Interface variants of a minibinder against an Actinomycetota sigma-70 factor

Target, DNA-directed RNA polymerase sigma-70 factor: MTAAHPREDDRQERFRRLAALVHEPLQRYALRRVEPADVDDIVAETLLVLWRRLDEVPADAELPWCYNVARNCVANLRRSETRRGRLIRRLAGEAPAAAGLDGARLELGPDLHGALASLRVKDREVVLLWAWEGLAPREIAIALGTSANAVSLRLSRAKRRLRAYLSHDEPGQDPTGAGQITGVSGKEAR

Starting binder, 65 residues: MKKLVKEFRKLLKEYLDKDDKAALLFWSKNGYFFMAAKEAKTEDEKEAVKAKLLEGIAYLKEQLA

Predicted structure:
Amino acid sequence: MTAAHPREDDRQERFRRLAALVHEPLQRYALRRVEPADVDDIVAETLLVLWRRLDEVPADAELPWCYNVARNCVANLRRSETRRGRLIRRLAGEAPAAAGLDGARLELGPDLHGALASLRVKDREVVLLWAWEGLAPREIAIALGTSANAVSLRLSRAKRRLRAYLSHDEPGQDPTGAGQITGVSGKEAR
Amino acid sequence: MKKLVKEFRKLLKEYLDKDDKAALLFWSKNGYFFMAAKEAKTEDEKEAVKAKLLEGIAYLKEQLA
Repeated sequence: MTAAHPREDDRQERFRRLAALVHEPLQRYALRRVEPADVDDIVAETLLVLWRRLDEVPADAELPWCYNVARNCVANLRRSETRRGRLIRRLAGEAPAAAGLDGARLELGPDLHGALASLRVKDREVVLLWAWEGLAPREIAIALGTSANAVSLRLSRAKRRLRAYLSHDEPGQDPTGAGQITGVSGKEAR
Repeated sequence: MKKLVKEFRKLLKEYLDKDDKAALLFWSKNGYFFMAAKEAKTEDEKEAVKAKLLEGIAYLKEQLA
């Protein structure tokens, strides 16, 4: 079918194809990371970014690229939820318990979610992408903006810490052993 | 009940060493037994948790065989 503006039709067709390809994977990705009520917003925002930046999407890494965008959308949502959670506490007059029952806890199960929460954030995300999104280390590197070597090291370190978690019957043991730190200034430059 | 939880965790750790992706997926679906074991108060609740732990132990033993 010939169109008056072939370049615009080609772009729209590529977008439709990509959107159909990534929609269900993005839904599953979001379910493991946010509350069910927020999944559609994450998917929609990711697809909006996909449309705006379609020319930047590598043909051989479309899904990992979309996961990178979705990761940023989830981070933005979590910042907004932290503000909302503070408001709810003030209205209710009490601190929320572990109401950080984010969608990830419900989707992953409470014990594994607790074990993953004991990991460094970067290591936790590697485990999720590897086991549940099913990405190879190279694809995980794209999704996280890092190297395949870093991904492999993070996965290995995460496995060792999860193994240690299963060896301890008593939660509350600081796995880093660096709990004796006197410097209180926020050095979160990483 | 503590002995069953301890055996479950031991076998899950061995499974993690054998097949880490499969172990993580199994842990996700079945790890709630650890919390349920701590929270069970009635004899009916304790028996239900024990049955689930025994099922999980049997499964893990098959995977490790």

The site combines hydrophobic residues on target helices, including Leu112, Trp130, Trp132, Leu162 and Leu166, with the charged Asp111, Lys159 and Arg163. Binder helix 1 lies along Arg163 and Leu166, while helix 2 runs from the two tryptophans toward Pro110. Residues numbered above 100 belong to the target, and all others named here to the binder. All structures and outcomes are computed predictions, and binding has not been measured. Each round modifies the incumbent, the best design so far, and is judged against it.

Round 1 tests Leu12Pro+Trp27Leu. All told, the variant is predicted to bind far more weakly. In the incumbent, Leu12 touches Leu166, while Trp27 hydrogen-bonds to Asp111 and sits among Leu112, Ala115, Leu162, Tyr165 and Leu166. The variant cannot be placed reliably on the target. Proline may disrupt helix 1, and leucine lacks tryptophan's broad ring and hydrogen-bond donor, so either change could be responsible.

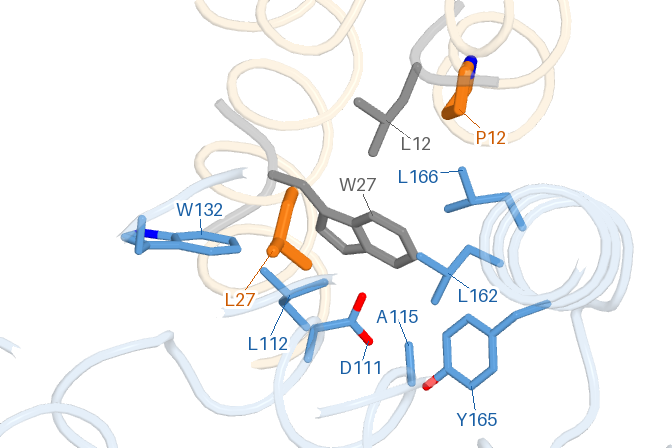
Leu12Pro+Trp27Leu overlaid on the earlier pose near target Asp111, Leu112 and Leu166, with old side chains gray, new ones orange and target residues blue. The close-ups each come from a single predicted structure, whose polar contacts are dashed; the description keeps to bonds found in a majority of the models.

In round 2, Asp20Ser+Trp27Phe greatly decreases predicted affinity. Asp20, on helix 2, originally rests against Trp130 and Lys159, but the variant's placement is too uncertain to assign new contacts. Phenylalanine is aromatic, yet it is smaller than tryptophan and cannot donate a hydrogen bond to Asp111. That is a plausible cause, although the pair does not isolate it.

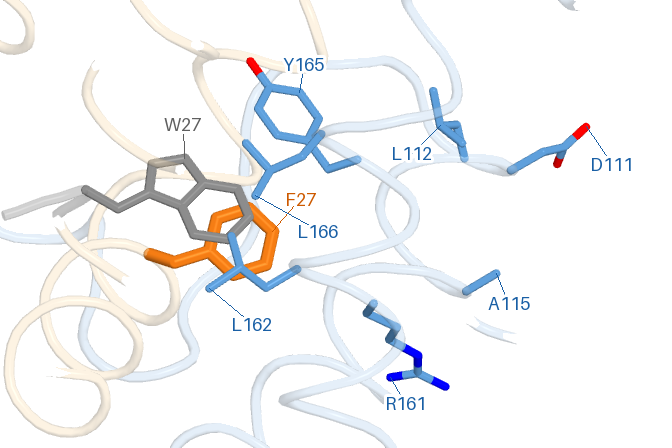
Trp27Phe among target Asp111, Leu112, Tyr165 and Leu166.

With Asp20Thr+Asp44Glu in round 3, modelled binding improves, and both changes are carried forward. Thr20 keeps the contacts with Trp130 and Lys159, and neighbouring Lys21 gains a hydrogen bond to the Trp130 backbone, although Leu16 and Asp17 lose some packing. Position 44, on helix 3, has no lasting target contact in either form. A neutral, methyl-bearing threonine may suit Trp130 better than a carboxylate, but Glu44 could contribute indirectly.

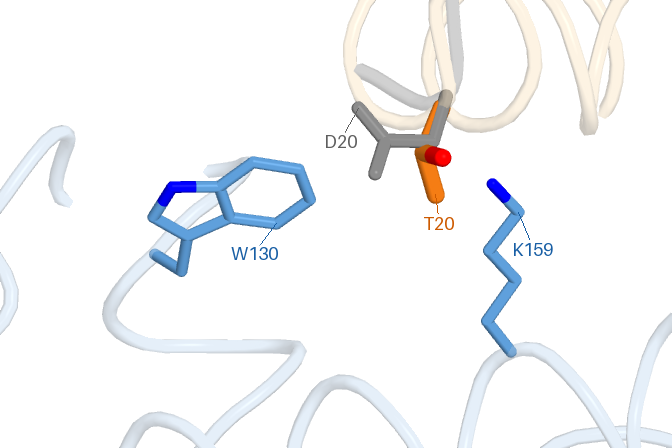
Asp20Thr beside target Trp130 and Lys159.

Round 4 introduces Lys13Ile+Met35Ile, in whose presence predicted binding appears essentially unaffected. On helix 1, Ile13 stays against Arg163 and Leu166 but replaces lysine's hydrogen bond to Ser167 with simple contact. On helix 2, the backbones of Phe34 and Ile35 bond to Asp111, while Trp27 loses its own bond there and its contact with Leu162. These shifts may cancel, and the incumbent stands.

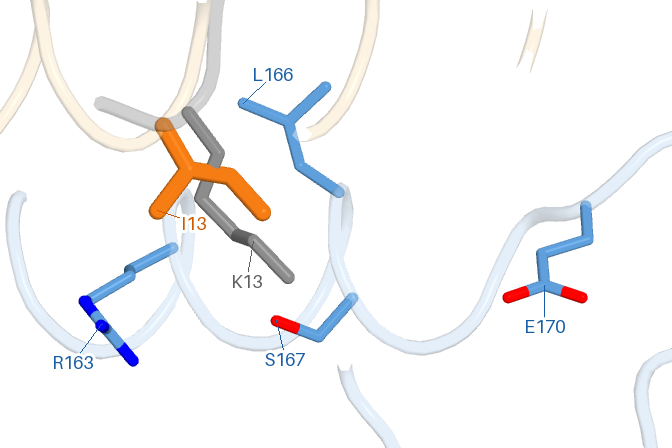
Lys13Ile near target Arg163, Leu166 and Ser167.

For round 5, Arg9Met+Tyr32Leu, the computed verdict is strongly destabilizing for binding. Arg9, on helix 1, hydrogen-bonds to the Tyr165 and Leu166 backbone and forms a salt bridge with Asp169. Methionine can do neither and merely touches Leu166 and Asp169. Position 32 moves from Pro110 to Gly109, and Trp27 again loses its Asp111 bond and Leu162 contact. The missing polar links probably matter, though Leu32 may share responsibility.

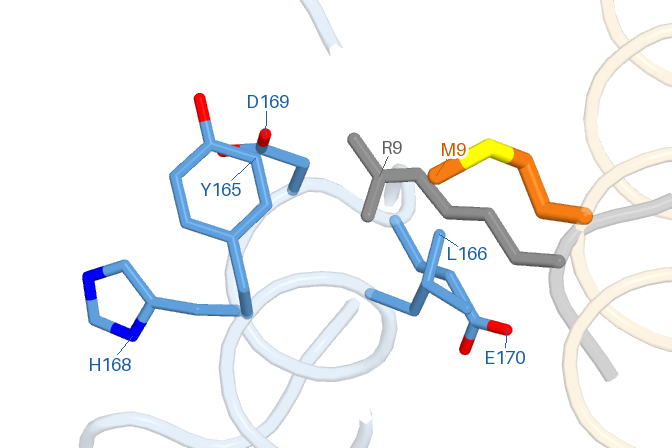
Arg9Met near target Tyr165, Leu166 and Asp169.

Should the binder carry Leu16Phe+Lys21Leu, as in round 6, its affinity is expected to fall. Phe16 adds Lys159 and Leu166 to the helix 1 contacts that leucine makes with Leu162 and Arg163. Leu21 still meets Trp130 and Ala131, but its side chain cannot bond to the Trp130 backbone, and Arg9 loses its bond to Leu166. The extra packing apparently fails to repay the lost hydrogen bonds.

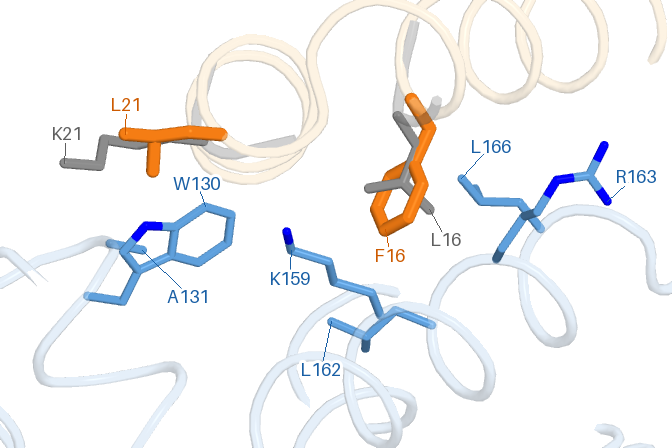
Leu16Phe+Lys21Leu near target Trp130, Ala131, Leu162 and Arg163.

Round 7 tests Lys21Trp+Tyr32Val, and overall the variant is modelled to bind much more weakly. Trp21 leaves Trp130 and bonds to the Ala131 backbone instead, while Val32 only grazes Pro110, against which tyrosine had rested. Leu25 loses Trp132, although Thr20 gains a hydrogen bond to Lys159. A bulky ring at 21, a shortened side chain at 32, or both may unsettle helix 2.

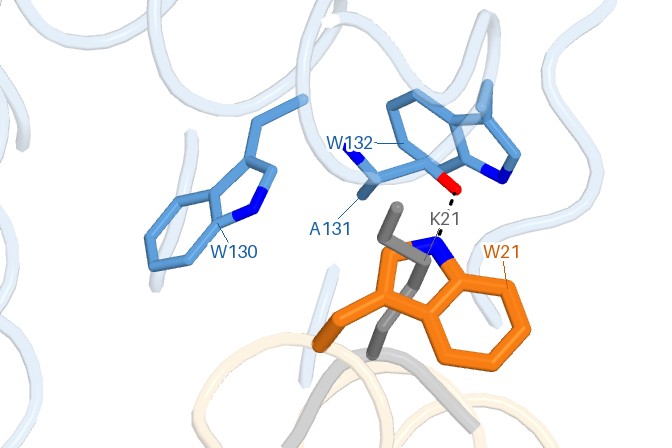
Lys21Trp beside target Trp130, Ala131 and Trp132.

In round 8, Trp27Met+Met35Lys sharply decreases predicted affinity. Of the tryptophan's partners, Met27 retains only Leu112. Lys35 stays on Pro110 and adds a backbone bond to Asp111, but the binder moves on the target and Arg9 loses its bonds to Tyr165 and Leu166. Together with rounds 1 and 2, this suggests that hydrophobicity alone cannot replace the indole ring.

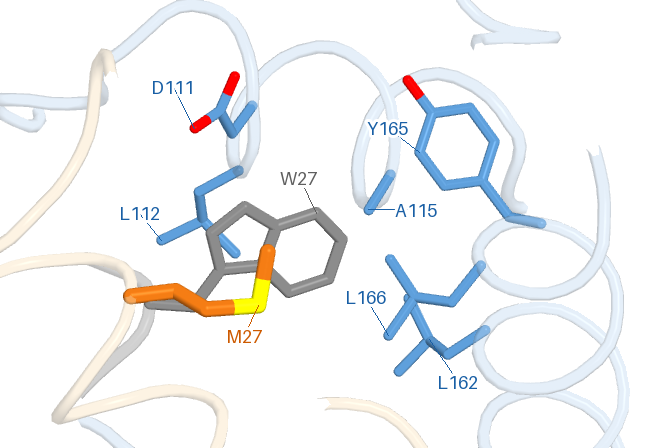
Trp27Met among target Asp111, Leu112, Leu162 and Tyr165.

With Lys13Ile+Leu25His in round 9, computed binding improves, and the variant becomes the incumbent. His25, on helix 2, preserves leucine's contact with Trp132 and adds a hydrogen bond to the Ala131 backbone. Ile13 remains on Arg163 and Leu166 without the Ser167 bond, and Arg9 loses its bond to Tyr165. Since the round 4 pair containing Lys13Ile brings no gain, histidine's combination of packing and bonding is the likelier cause, though it is not tested alone.

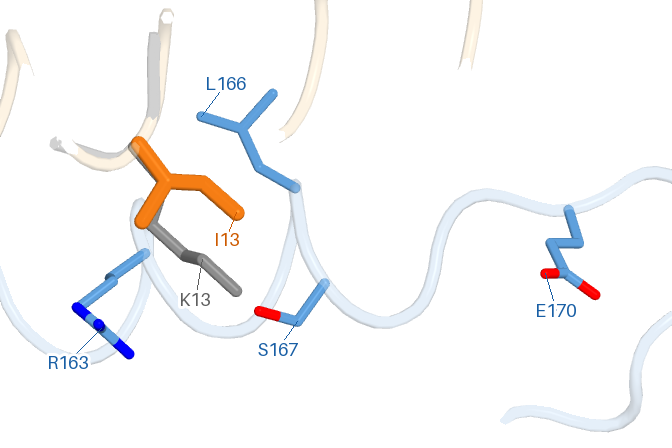
Lys13Ile alongside target Arg163, Leu166 and Ser167.

Round 10 introduces Ile13Met+Leu24Ala, and modelled binding appears greatly diminished. Met13 keeps isoleucine's partners, and Ala24, on helix 2, still touches Trp132. Elsewhere, Lys21 loses its Trp130 bond and Met35 leaves Pro110. The contacts at the changed positions explain little, but alanine may leave a hydrophobic space underfilled.

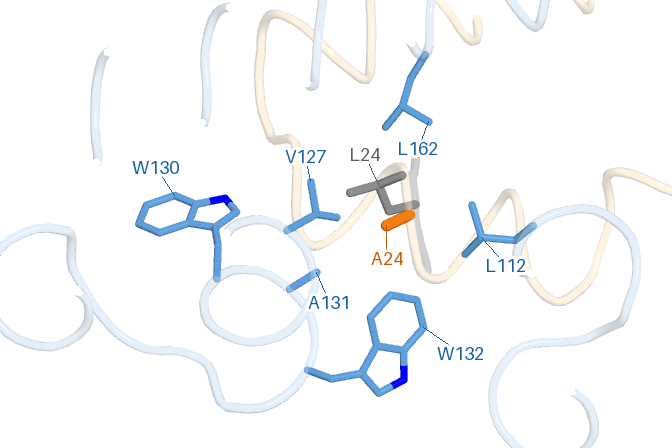
Leu24Ala near target Val127, Trp130 and Trp132.

For round 11, Leu24Phe+Lys38Thr, the predicted verdict is destabilizing for binding. Phe24 reaches beyond Trp132 to Val127, Trp130, Ala131 and Leu162, while Leu16 loses Leu162. Further along helix 2, Thr38 gives up lysine's contact with Pro171. The ring may crowd the site, or the Pro171 contact may matter. Either way, broader contact does not ensure a better design.

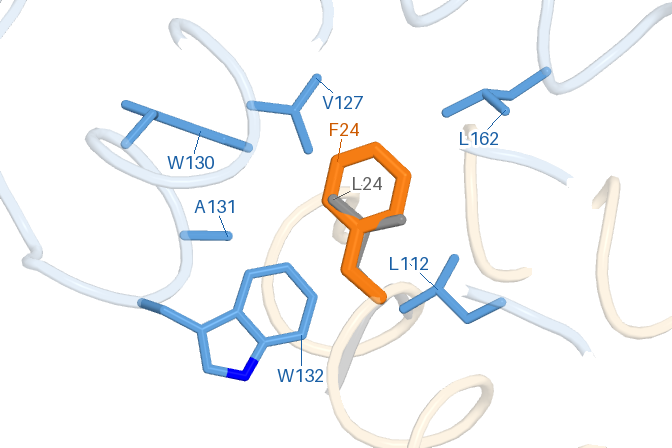
Leu24Phe among target Val127, Trp130, Trp132 and Leu162.

Should the binder carry Arg9Tyr+Ile13Tyr, as in round 12, its affinity is expected to fall steeply. Tyr9 trades the Leu166 backbone bond for one to Asp111, and Tyr13 adds contact with Ser167. Gly31 gains a backbone bond to Asp111, but Trp27 loses Leu162, Phe34 leaves Asp111 and Met35 leaves Pro110. As in round 5, the new contacts seem a poor substitute for arginine's hold on the target backbone.

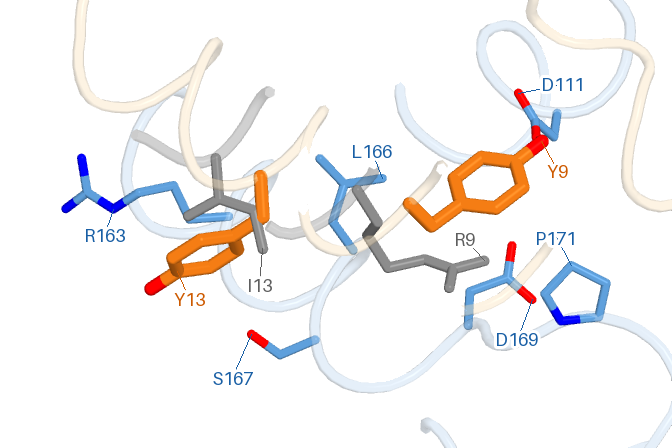
Arg9Tyr+Ile13Tyr near target Asp111, Arg163, Leu166 and Pro171.

Round 13 tests Thr20Ser+Phe34Tyr. On balance, the variant is predicted to bind about as well as the incumbent, which is retained. Ser20 keeps Trp130 and Lys159, suggesting that either small hydroxyl side chain can serve here. Tyr34 stays on Asp111 without gaining a hydrogen bond and loses Leu166, while Leu24 picks up Trp130.

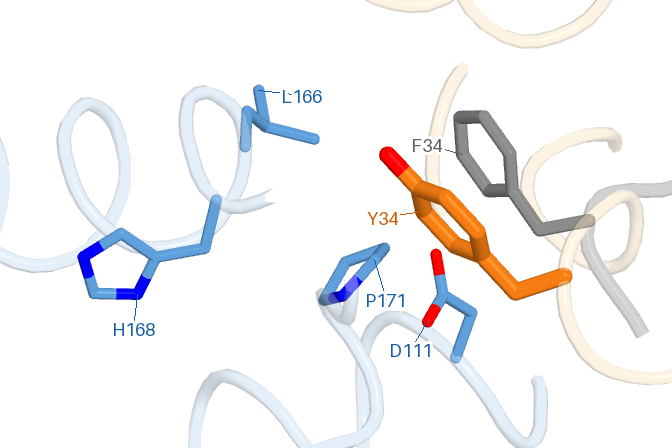
Phe34Tyr near target Asp111, Leu166 and His168.

In round 14, Leu12Gln+Phe33Leu increases computed affinity, and both changes are kept. Gln12 touches Leu166 as leucine does and, unlike proline, is compatible with a helix. Position 33, on helix 2, has no persistent target contact before or after. Leu16, Phe34 and Met35 each lose some packing, so the contacts do not explain the gain.

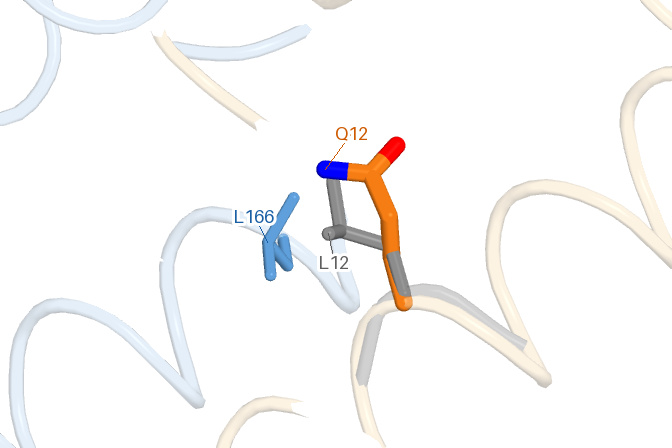
Leu12Gln beside target Leu166.

With Ile13Tyr+Ser28Val in round 15, predicted binding weakens greatly. Tyr13 keeps isoleucine's partners. Val28, on helix 2, meets Leu108, Leu112 and Trp132 but lacks the hydroxyl through which serine bonds to the Leu108 backbone. The bonds from Arg9 to Leu166 and Thr20 to Lys159 also disappear. Losing serine's anchor is a plausible cause, although Tyr13 also features in the unfavourable round 12.

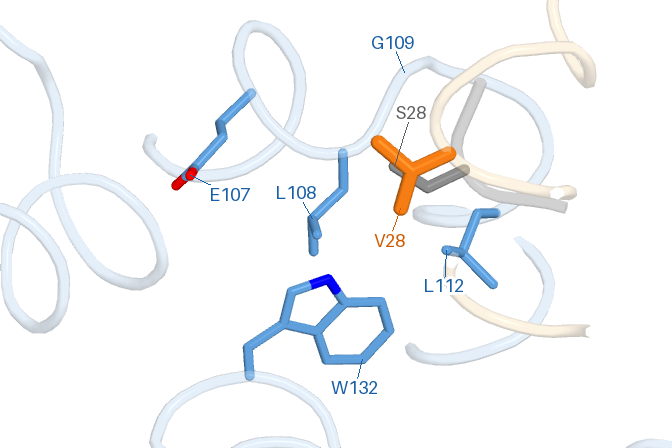
Ser28Val near target Leu108, Leu112 and Trp132.

The best design is that of round 14, which carries Leu12Gln+Lys13Ile+Asp20Thr+Leu25His+Phe33Leu+Asp44Glu. It ranks far above the start, with a confidently predicted interface.

Final binder: MKKLVKEFRKLQIEYLDKDTKAALHFWSKNGYLFMAAKEAKTEEEKEAVKAKLLEGIAYLKEQLA

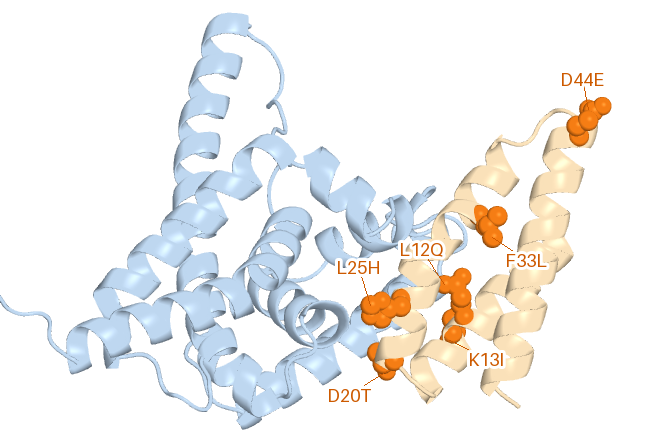
The final complex, with the target pale blue, the binder pale orange and side chains that differ from the start as orange spheres.

Against this target, the predictions favour a hydrophobic centre surrounded by hydrogen bonds to the target backbone, although paired changes make each positional preference an inference. At the centre, Trp27 fills the pocket around Leu112 and Tyr165 while bonding to Asp111, and medium-sized Leu24 meets Trp132. Around them, Arg9, Lys21, His25 and Ser28 supply polar side chains that bond to the backbones of Leu166, Trp130, Ala131 and Leu108, respectively. A small hydroxyl residue suits position 20, while Ile13 and Leu16 lie against Arg163, which also forms a salt bridge with Asp17. The predictions argue against replacing Trp27 or Tyr32, putting proline at 12 or tyrosine at 13, shrinking or enlarging Leu24, and exchanging the backbone-binding side chains for extra hydrophobic contact.